The binder covered a largely helical surface of a peptidase M48 domain-containing protein from Acinetobacter. Exposed leucine and isoleucine side chains formed a hydrophobic patch there, bordered by loops, histidines and a glutamate. The starting design, a 69-residue minibinder, lay across it with its second and third helices.

Target sequence: MKYKKLLVGMVIATTLTGCTTVADLMGADSATLNLSAAQSYNQMLTEAKQKQILDMTSATYKKVNRVFLKMKPYADQLNQTGQKFDWQVAVIKSNEINAYVAPGGKVVFYTGIVDTLKLTDDEVAAIMGHEMVHALEEHSKNKVGAQGKHLLIWQ

Starting binder sequence: MTEEEKEMLELLEKMVEAFLPTEELTEEEKKEMRKLLEKIVEGGISGDLADVLVAILMRRFLKKIEERQ

A model of the two together, with the target as the first chain:
């Protein structure tokens, strides 16, 4: 069963012919994705500052940052990707209940996930660890392949 | 709350009842838990982040039960 799904995935990747091949999808390496994500993250920070939604001062920011700093050395210890991560966290003023991580350890928390649910430090740590694991398992690298599959399924 | 959101809330409540001894919660704690689950559903979160948030809530209320031991 799992080998059958793997083979279908490889066939779908080769039939997404345009500008892609199996070699192209396999050539999307960690260093390229991490660099692209860092550039997009820096642009997001600049835009958030311009819109005055970057939170660097609130109790919620201090809670997230405190947890991040405690967990960062453990995330570094677990890193088996072959790429050094420059772990960063940003807190965005928003009622949205959300958090995410981009490749290379670029973490974002929206204030709404902490404030709406009144999360404690330990509860923030659970979310932080979840996002850090996503980055360390390189889920965005797998997502590039999954987007090709998604296009074929929906087209 | 939409009908789809009500159905999701019911599924989350059944999941919580399967893993958490909700009969040991006070009526106020049950009301608090339901309100928090409603916020998760109304927030439109899906996928594994929603699962993490529900697990956080179950642990929060489990700790309250254990503290009364």
């Amino acid at each position: 069963m799992k080998y059958k799904k793997l083979l279908v995935g490889m066939v779908i990747a080769t039939t997404l012919t345009g500008c892609t091949t199996v070699a192209d999808l396999m050539g999307a390496d960690s260093a390229t994705l991490n660099l692209s994500a860092a550039q997009s993250y820096n642009q997001m920070l600049t835009e958030a500052k311009q819109k005055q939604i970057l939170d660097m001062t609130s109790a919620t920011y201090k809670k997230v940052n405190r947890v991040f700093l405690k967990m960062k050395p453990y995330a570094d210890q677990l890193n088996q990707t072959g790429q050094k991560f420059d772990w960063q966290v940003a807190v965005i003023k928003s009622n949205e209940i959300n958090a995410y991580v981009a490749p290379g350890g670029k973490v974002v928390f929206y204030t709404g996930i902490v404030d709406t649910l009144k999360l404690t430090d330990d509860e923030v740590a659970a979310i932080m660890g979840h996002e850090m694991v996503h980055a360390l398992e390189e889920h965005s690298k797998n997502k590039v392949g999954a987007q090709g599959k998604h296009l074929l399924i929906w087209q | 709350m939409t009908e789809e959101e009500k159905e999701m809330l019911e599924l989350l409540e059944k999941m919580v009842e399967a893993f958490l001894p909700t009969e040991e919660l006070t009526e106020e704690e049950k009301k608090e838990m339901r309100k928090l689950l409603e916020k998760i559903v109304e927030g439109g979160i899906s996928g594994d982040l929603a699962d993490v948030l529900v697990a956080i809530l179950m642990r929060r209320f489990l700790k309250k039960i254990e503290e009364r031991q």

All structures and binding effects described here were computed, and none was measured in an experiment. A script chose the changes, and each variant was built on and compared with the working design, meaning the best one up to that point.

The first variant, p.Ile40Val, shortened a residue in binder helix 2 that only grazed target Leu117. Predicted affinity stayed about the same, and the change was not kept. The valine rested against Leu117, so either branched hydrophobic residue appeared to suit this spot.

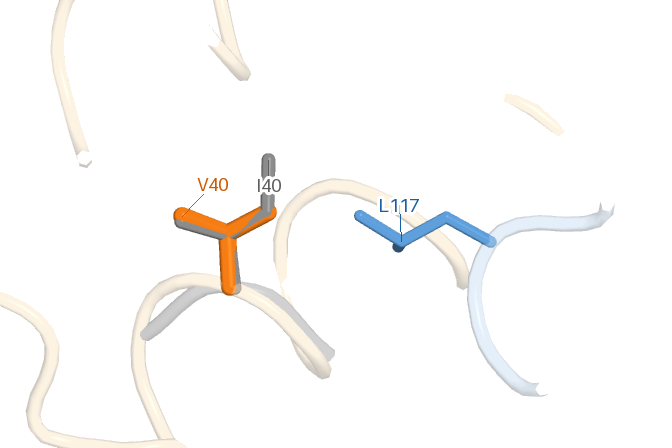
The p.Ile40Val change beside target Leu117, with the old side chain in gray, the new one in orange and target residues in blue. Throughout, dashed lines are the polar contacts of just the one model drawn; some don't hold up in repeat predictions, and the text doesn't count them.

In p.Arg60Met, helix 3 gave up an arginine that formed a salt bridge with target Glu123 and a hydrogen bond to the backbone of target Leu117. The calculation strongly disfavored this variant, and no reliable binding arrangement emerged. Methionine is long and flexible but has neither a charge nor a side-chain hydrogen-bond donor, which probably explained the loss.

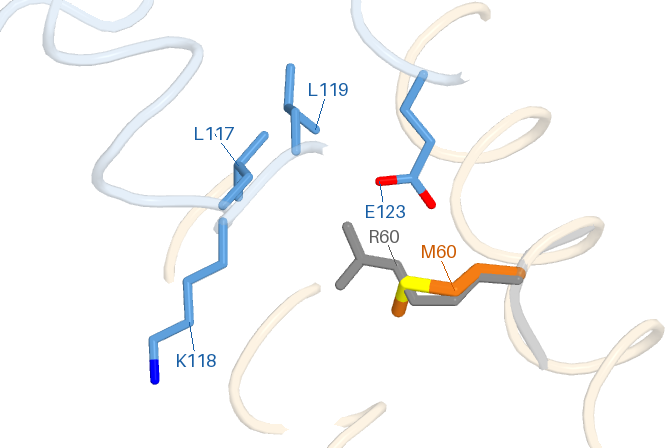
The p.Arg60Met variant laid onto the earlier pose, with target Leu117, Lys118, Leu119 and Glu123.

The variant p.Arg60Lys + p.Lys63Ile exchanged the same arginine and also a lysine with no steady target contact. It ranked worse. Lys60 kept the salt bridge to Glu123 but bonded to the backbone of target Lys118 instead of Leu117, while Ile63 stayed clear of the target. Elsewhere, binder Lys39 moved from target Thr116 to Ile97, among other rearrangements. Lysine may have been an incomplete substitute for arginine's broad, multi-donor tip, although the two changes were not separated.

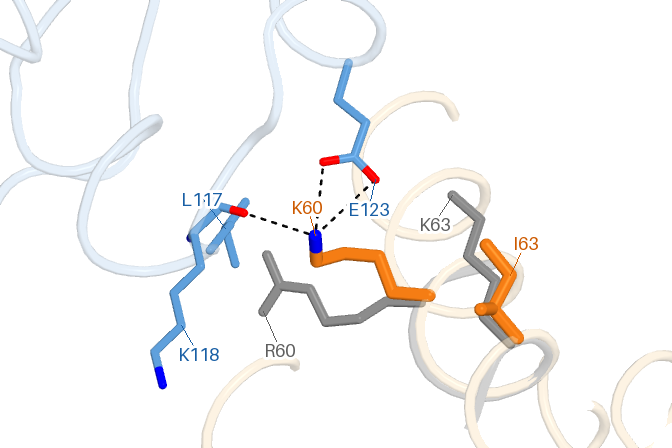
The p.Arg60Lys + p.Lys63Ile changes near target Leu117, Lys118 and Glu123, with the old binder laid onto the new pose.

With p.Leu53Arg, the change fell on a helix 3 leucine nestled against target Ile113, Leu117 and Ile127. Predicted affinity fell sharply. The binder could no longer be placed with confidence, presumably because a long, charged side chain was costly to bury among hydrophobic ones.

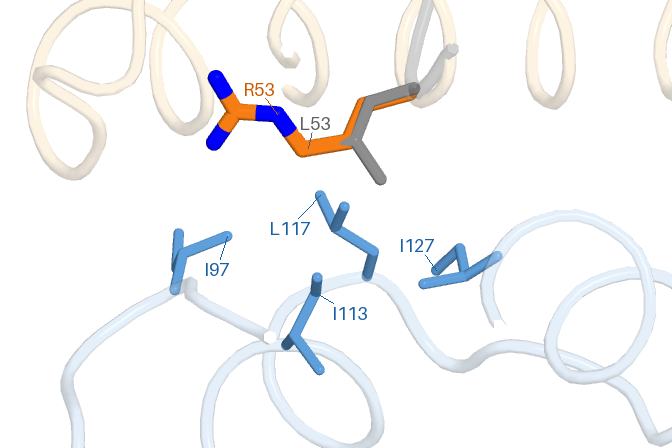
The p.Leu53Arg variant laid onto the earlier pose, with target Ile97, Ile113, Leu117 and Ile127.

Next, p.Arg60Val put a short, branched residue in place of the arginine that linked to target Glu123 and the Leu117 backbone. It underperformed badly in silico and gave no dependable model of the complex. Like methionine, valine could supply neither polar interaction, the likely cause in both cases.

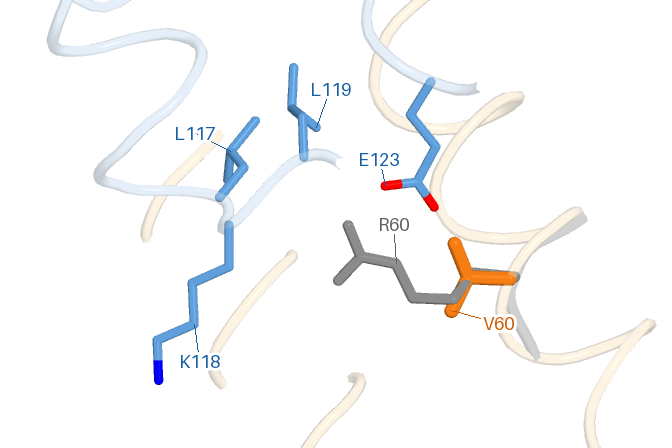
The p.Arg60Val variant laid onto the earlier pose, with target Leu117, Lys118, Leu119 and Glu123.

The variant p.Lys63Glu reversed the charge of a helix 3 residue that had no lasting contact with the target. The ranking hardly moved, and the starting design remained the working design. The glutamate did not engage the target either. This tolerance suggested that the earlier double variant had suffered mainly at position 60.

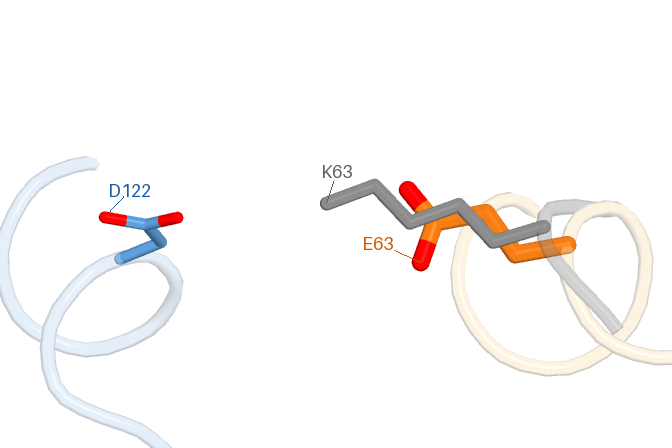
The p.Lys63Glu change, shown with target Asp122.

In helix 1, p.Met15Glu replaced a methionine that lay away from the interface. Predicted affinity rose, and this variant became the working design. Glu15 also made no steady target contact, so the contacts did not explain the gain. An effect on the binder's own fold or surface charge was possible.

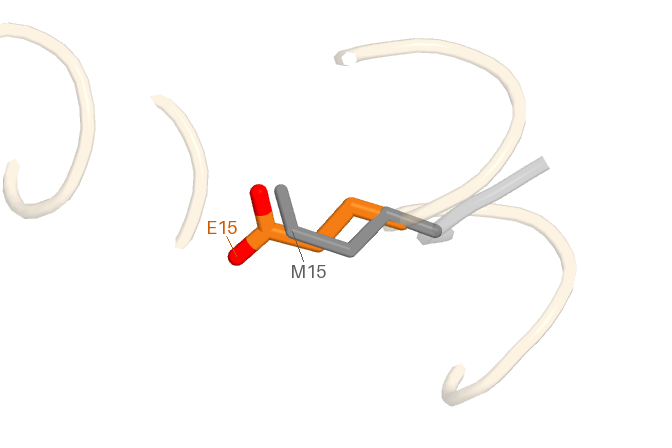
The p.Met15Glu change, with no target residue close enough to be drawn.

The pair p.Ile56Asn + p.Arg60Ser altered neighboring turns of helix 3. Ile56 had leaned on target Glu123, Ala126 and Ile127, while Arg60 now bonded to the backbones of both Leu117 and Lys118 as well as pairing with Glu123. The variant ranked far worse, with no trustworthy pose. Losing the arginine could have accounted for this alone, so little could be concluded about asparagine at position 56.

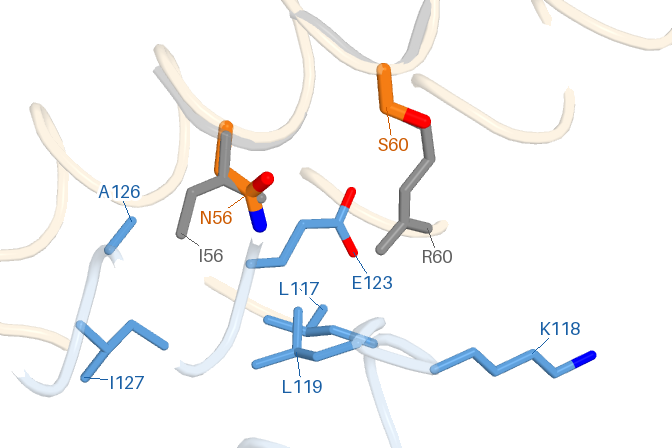
The p.Ile56Asn + p.Arg60Ser variant laid onto the earlier pose, with target Leu117, Lys118, Glu123, Ala126 and Ile127.

In p.Leu12Ile + p.Ile56Val, a helix 1 leucine outside the interface changed together with the isoleucine that touched target Glu123, Ala126 and Ile127. The modelled interaction got stronger, and both changes were carried forward. Ile12 stayed off the target, and Val56 touched only Glu123. The pose shifted, and binder Asp48 gained a hydrogen bond to target His130. The smaller valine may have let helix 3 settle differently, but neither change was tested alone.

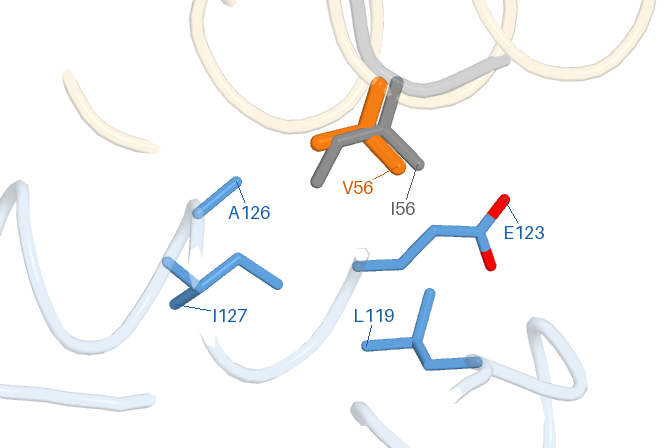
The p.Ile56Val change beside target Leu119, Glu123, Ala126 and Ile127.

The variant p.Leu53Gln + p.Arg60Ala replaced both the leucine set among target Ile113, Leu117 and Ile127 and the arginine tied to Glu123 and the nearby backbone. It was heavily disfavored by the calculation. How it would bind was left unresolved. A polar amide facing the hydrophobic patch and the missing salt bridge were both plausible causes, and their shares could not be told apart.

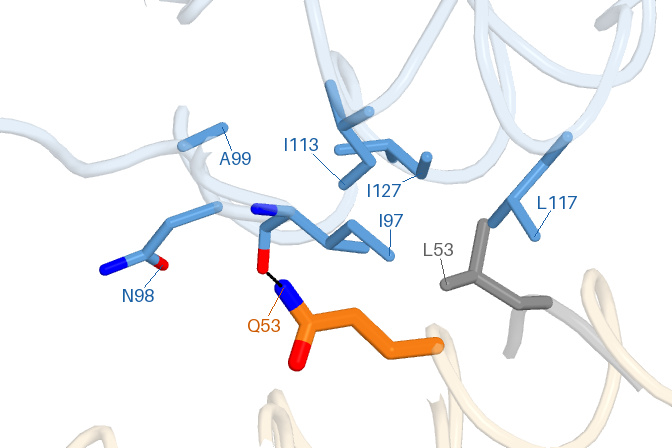
The p.Leu53Gln change among target Ile97, Asn98, Ala99, Ile113, Leu117 and Ile127.

The combination p.Lys39Ala + p.Gly43Ser + p.Ile45Pro reworked the end of helix 2 and the following loop. Lys39 had lain against target Thr116 and Ile45 against target Ile97, while Gly43 had no steady partner. This variant outperformed the working design in silico and replaced it. In a shifted pose, Ser43 touched Ile97 and hydrogen-bonded to its backbone. Ala39 only brushed Ile97 and Thr116, and Pro45 was in slight contact with Ile97. A small hydroxyl side chain suits exposed loop backbone, and proline can stiffen a turn, but the gain could be credited only to the changes as a set.

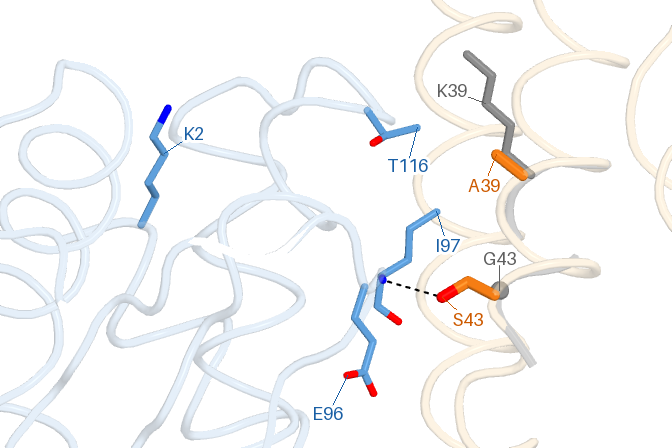
The p.Lys39Ala and p.Gly43Ser changes near target Lys2, Glu96, Ile97 and Thr116.

In p.Leu36Val + p.Ser43Thr, branched residues replaced the helix 2 leucine resting on target Leu117 and the serine bonded to target Ile97. The modelled interaction got much weaker. Val36 still reached Leu117 and binder Pro45 settled against Ile97, but Thr43 bonded to Ile97 only backbone to backbone. Binder Leu49 lost target Asn98 and Ile113, and binder Val52 lost Ile127. Branching close to the backbone tends to sit poorly in helices, so either change might have disturbed helix 2 and, through it, the seating of helix 3.

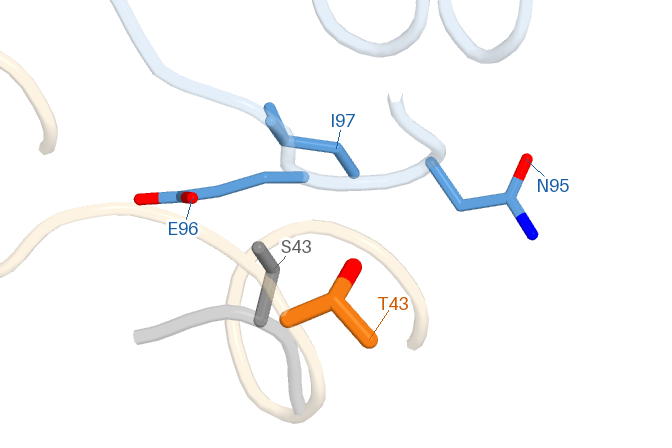
The p.Ser43Thr change beside target Asn95, Glu96 and Ile97.

The change p.Met33Leu concerned a helix 2 methionine that did not steadily touch the target. The calculation had no clear preference, and methionine was retained. Leucine also stayed out of the interface, as might be expected for a conservative swap at this distance.

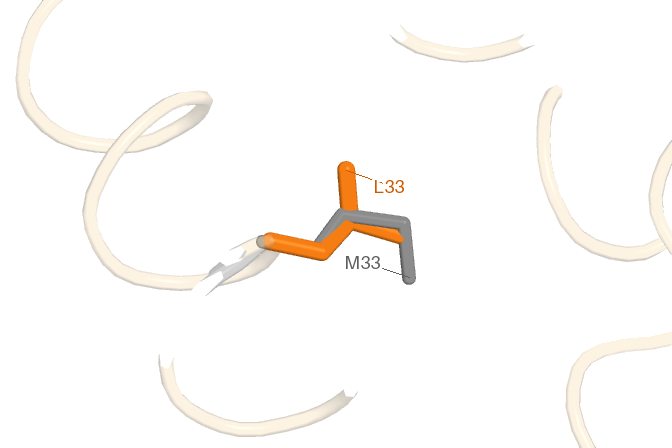
The p.Met33Leu change, with no target residue near enough to be drawn.

With p.Leu53Ile, the leucine contacting target Ile113, Leu117 and Ile127 became its isomer. Predicted affinity was essentially unchanged, and the working design kept leucine. Ile53 held only the Ile113 contact. Set against the arginine variant, this suggested that hydrophobic character mattered more here than exact shape.

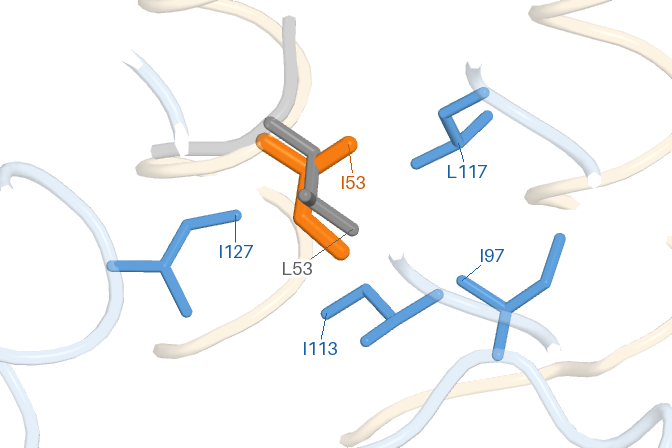
The p.Leu53Ile change among target Ile97, Ile113, Leu117 and Ile127.

The variant p.Leu36Phe + p.Val56Thr + p.Arg60Gly changed the leucine on target Leu117, the valine on target Glu123 and the arginine that bridged Glu123 and the Leu117 and Lys118 backbone. It ranked far below the working design and yielded no credible placement on the target. Glycine removed all of the arginine's side-chain interactions, which was probably enough, so the effects of phenylalanine and threonine remained unknown.

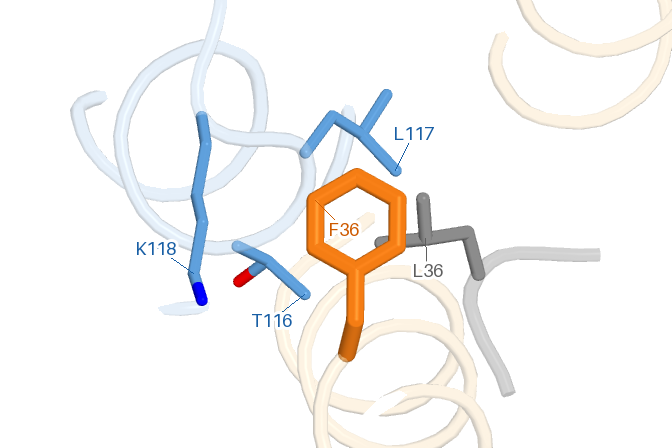
The p.Leu36Phe change laid onto the earlier pose, with target Thr116, Leu117 and Lys118.

In p.Leu49Thr + p.Val52Met, helix 3 exchanged a leucine touching target Asn98 and Ile113 and a valine touching target Ile127 and His130. The variant performed about equally in silico and was not adopted. Thr49 only skimmed target Asn98, Ala99 and Glu131, whereas Met52 kept the valine's partners. Both positions may have been tolerant, or the larger methionine may have offset the smaller threonine.

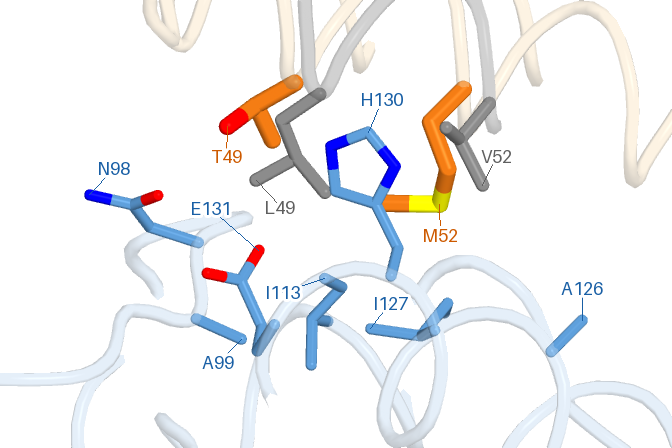
The p.Leu49Thr + p.Val52Met changes near target Asn98, Ala99, Ile113, Ile127, His130 and Glu131.

The change p.Leu36Gln put a polar amide in place of the helix 2 leucine lying against target Leu117. Predicted affinity fell, and the variant was set aside. Gln36 still touched Leu117, but the pose shifted. The amide was probably a poorer partner for that hydrophobic side chain, even though the contact survived.

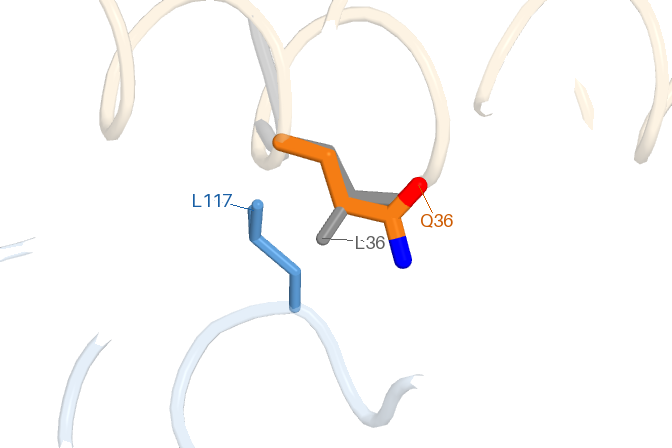
The p.Leu36Gln change beside target Leu117, with the old binder laid onto the new pose.

The best design overall carried p.Leu12Ile + p.Met15Glu + p.Lys39Ala + p.Gly43Ser + p.Ile45Pro + p.Ile56Val. It ranked far better than the starting design, and its interface was predicted with confidence.

Final binder sequence: MTEEEKEMLELIEKEVEAFLPTEELTEEEKKEMRKLLEAIVESGPSGDLADVLVAVLMRRFLKKIEERQ

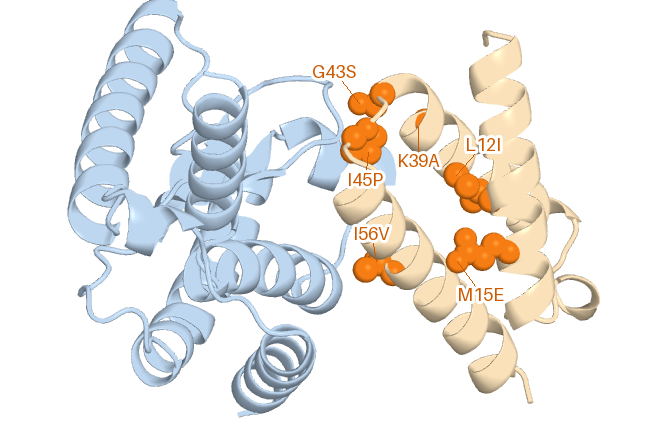
The whole final complex, with the target in pale blue, the binder in pale orange and side chains that differ from the start as orange spheres.

Taken together, the predictions favored a hydrophobic center with polar links at its edges. The clearest preference was for arginine at binder position 60, pairing with target Glu123 and bonding to the backbone of Leu117 and Lys118. Every variant with an uncharged residue there ranked far worse, and even the one with lysine ranked worse. Over target Ile113, Leu117 and Ile127, the calculation favored leucine or isoleucine at binder position 53. Target Leu117 was further covered by leucine at binder position 36 and isoleucine or valine at 40.

Around this center, the favored design had Ser43 bonded to the backbone of target Ile97, Asp48 bonded to target His130 and His134, and the compact Val56 beside target Glu123, although none of these was assessed in isolation. Binder Leu49 and Val52 completed the interface and tolerated a joint swap to threonine and methionine. The predictions argued against removing Arg60, placing a charge at binder position 53 or a polar amide at 36, and combining valine at 36 with threonine at 43.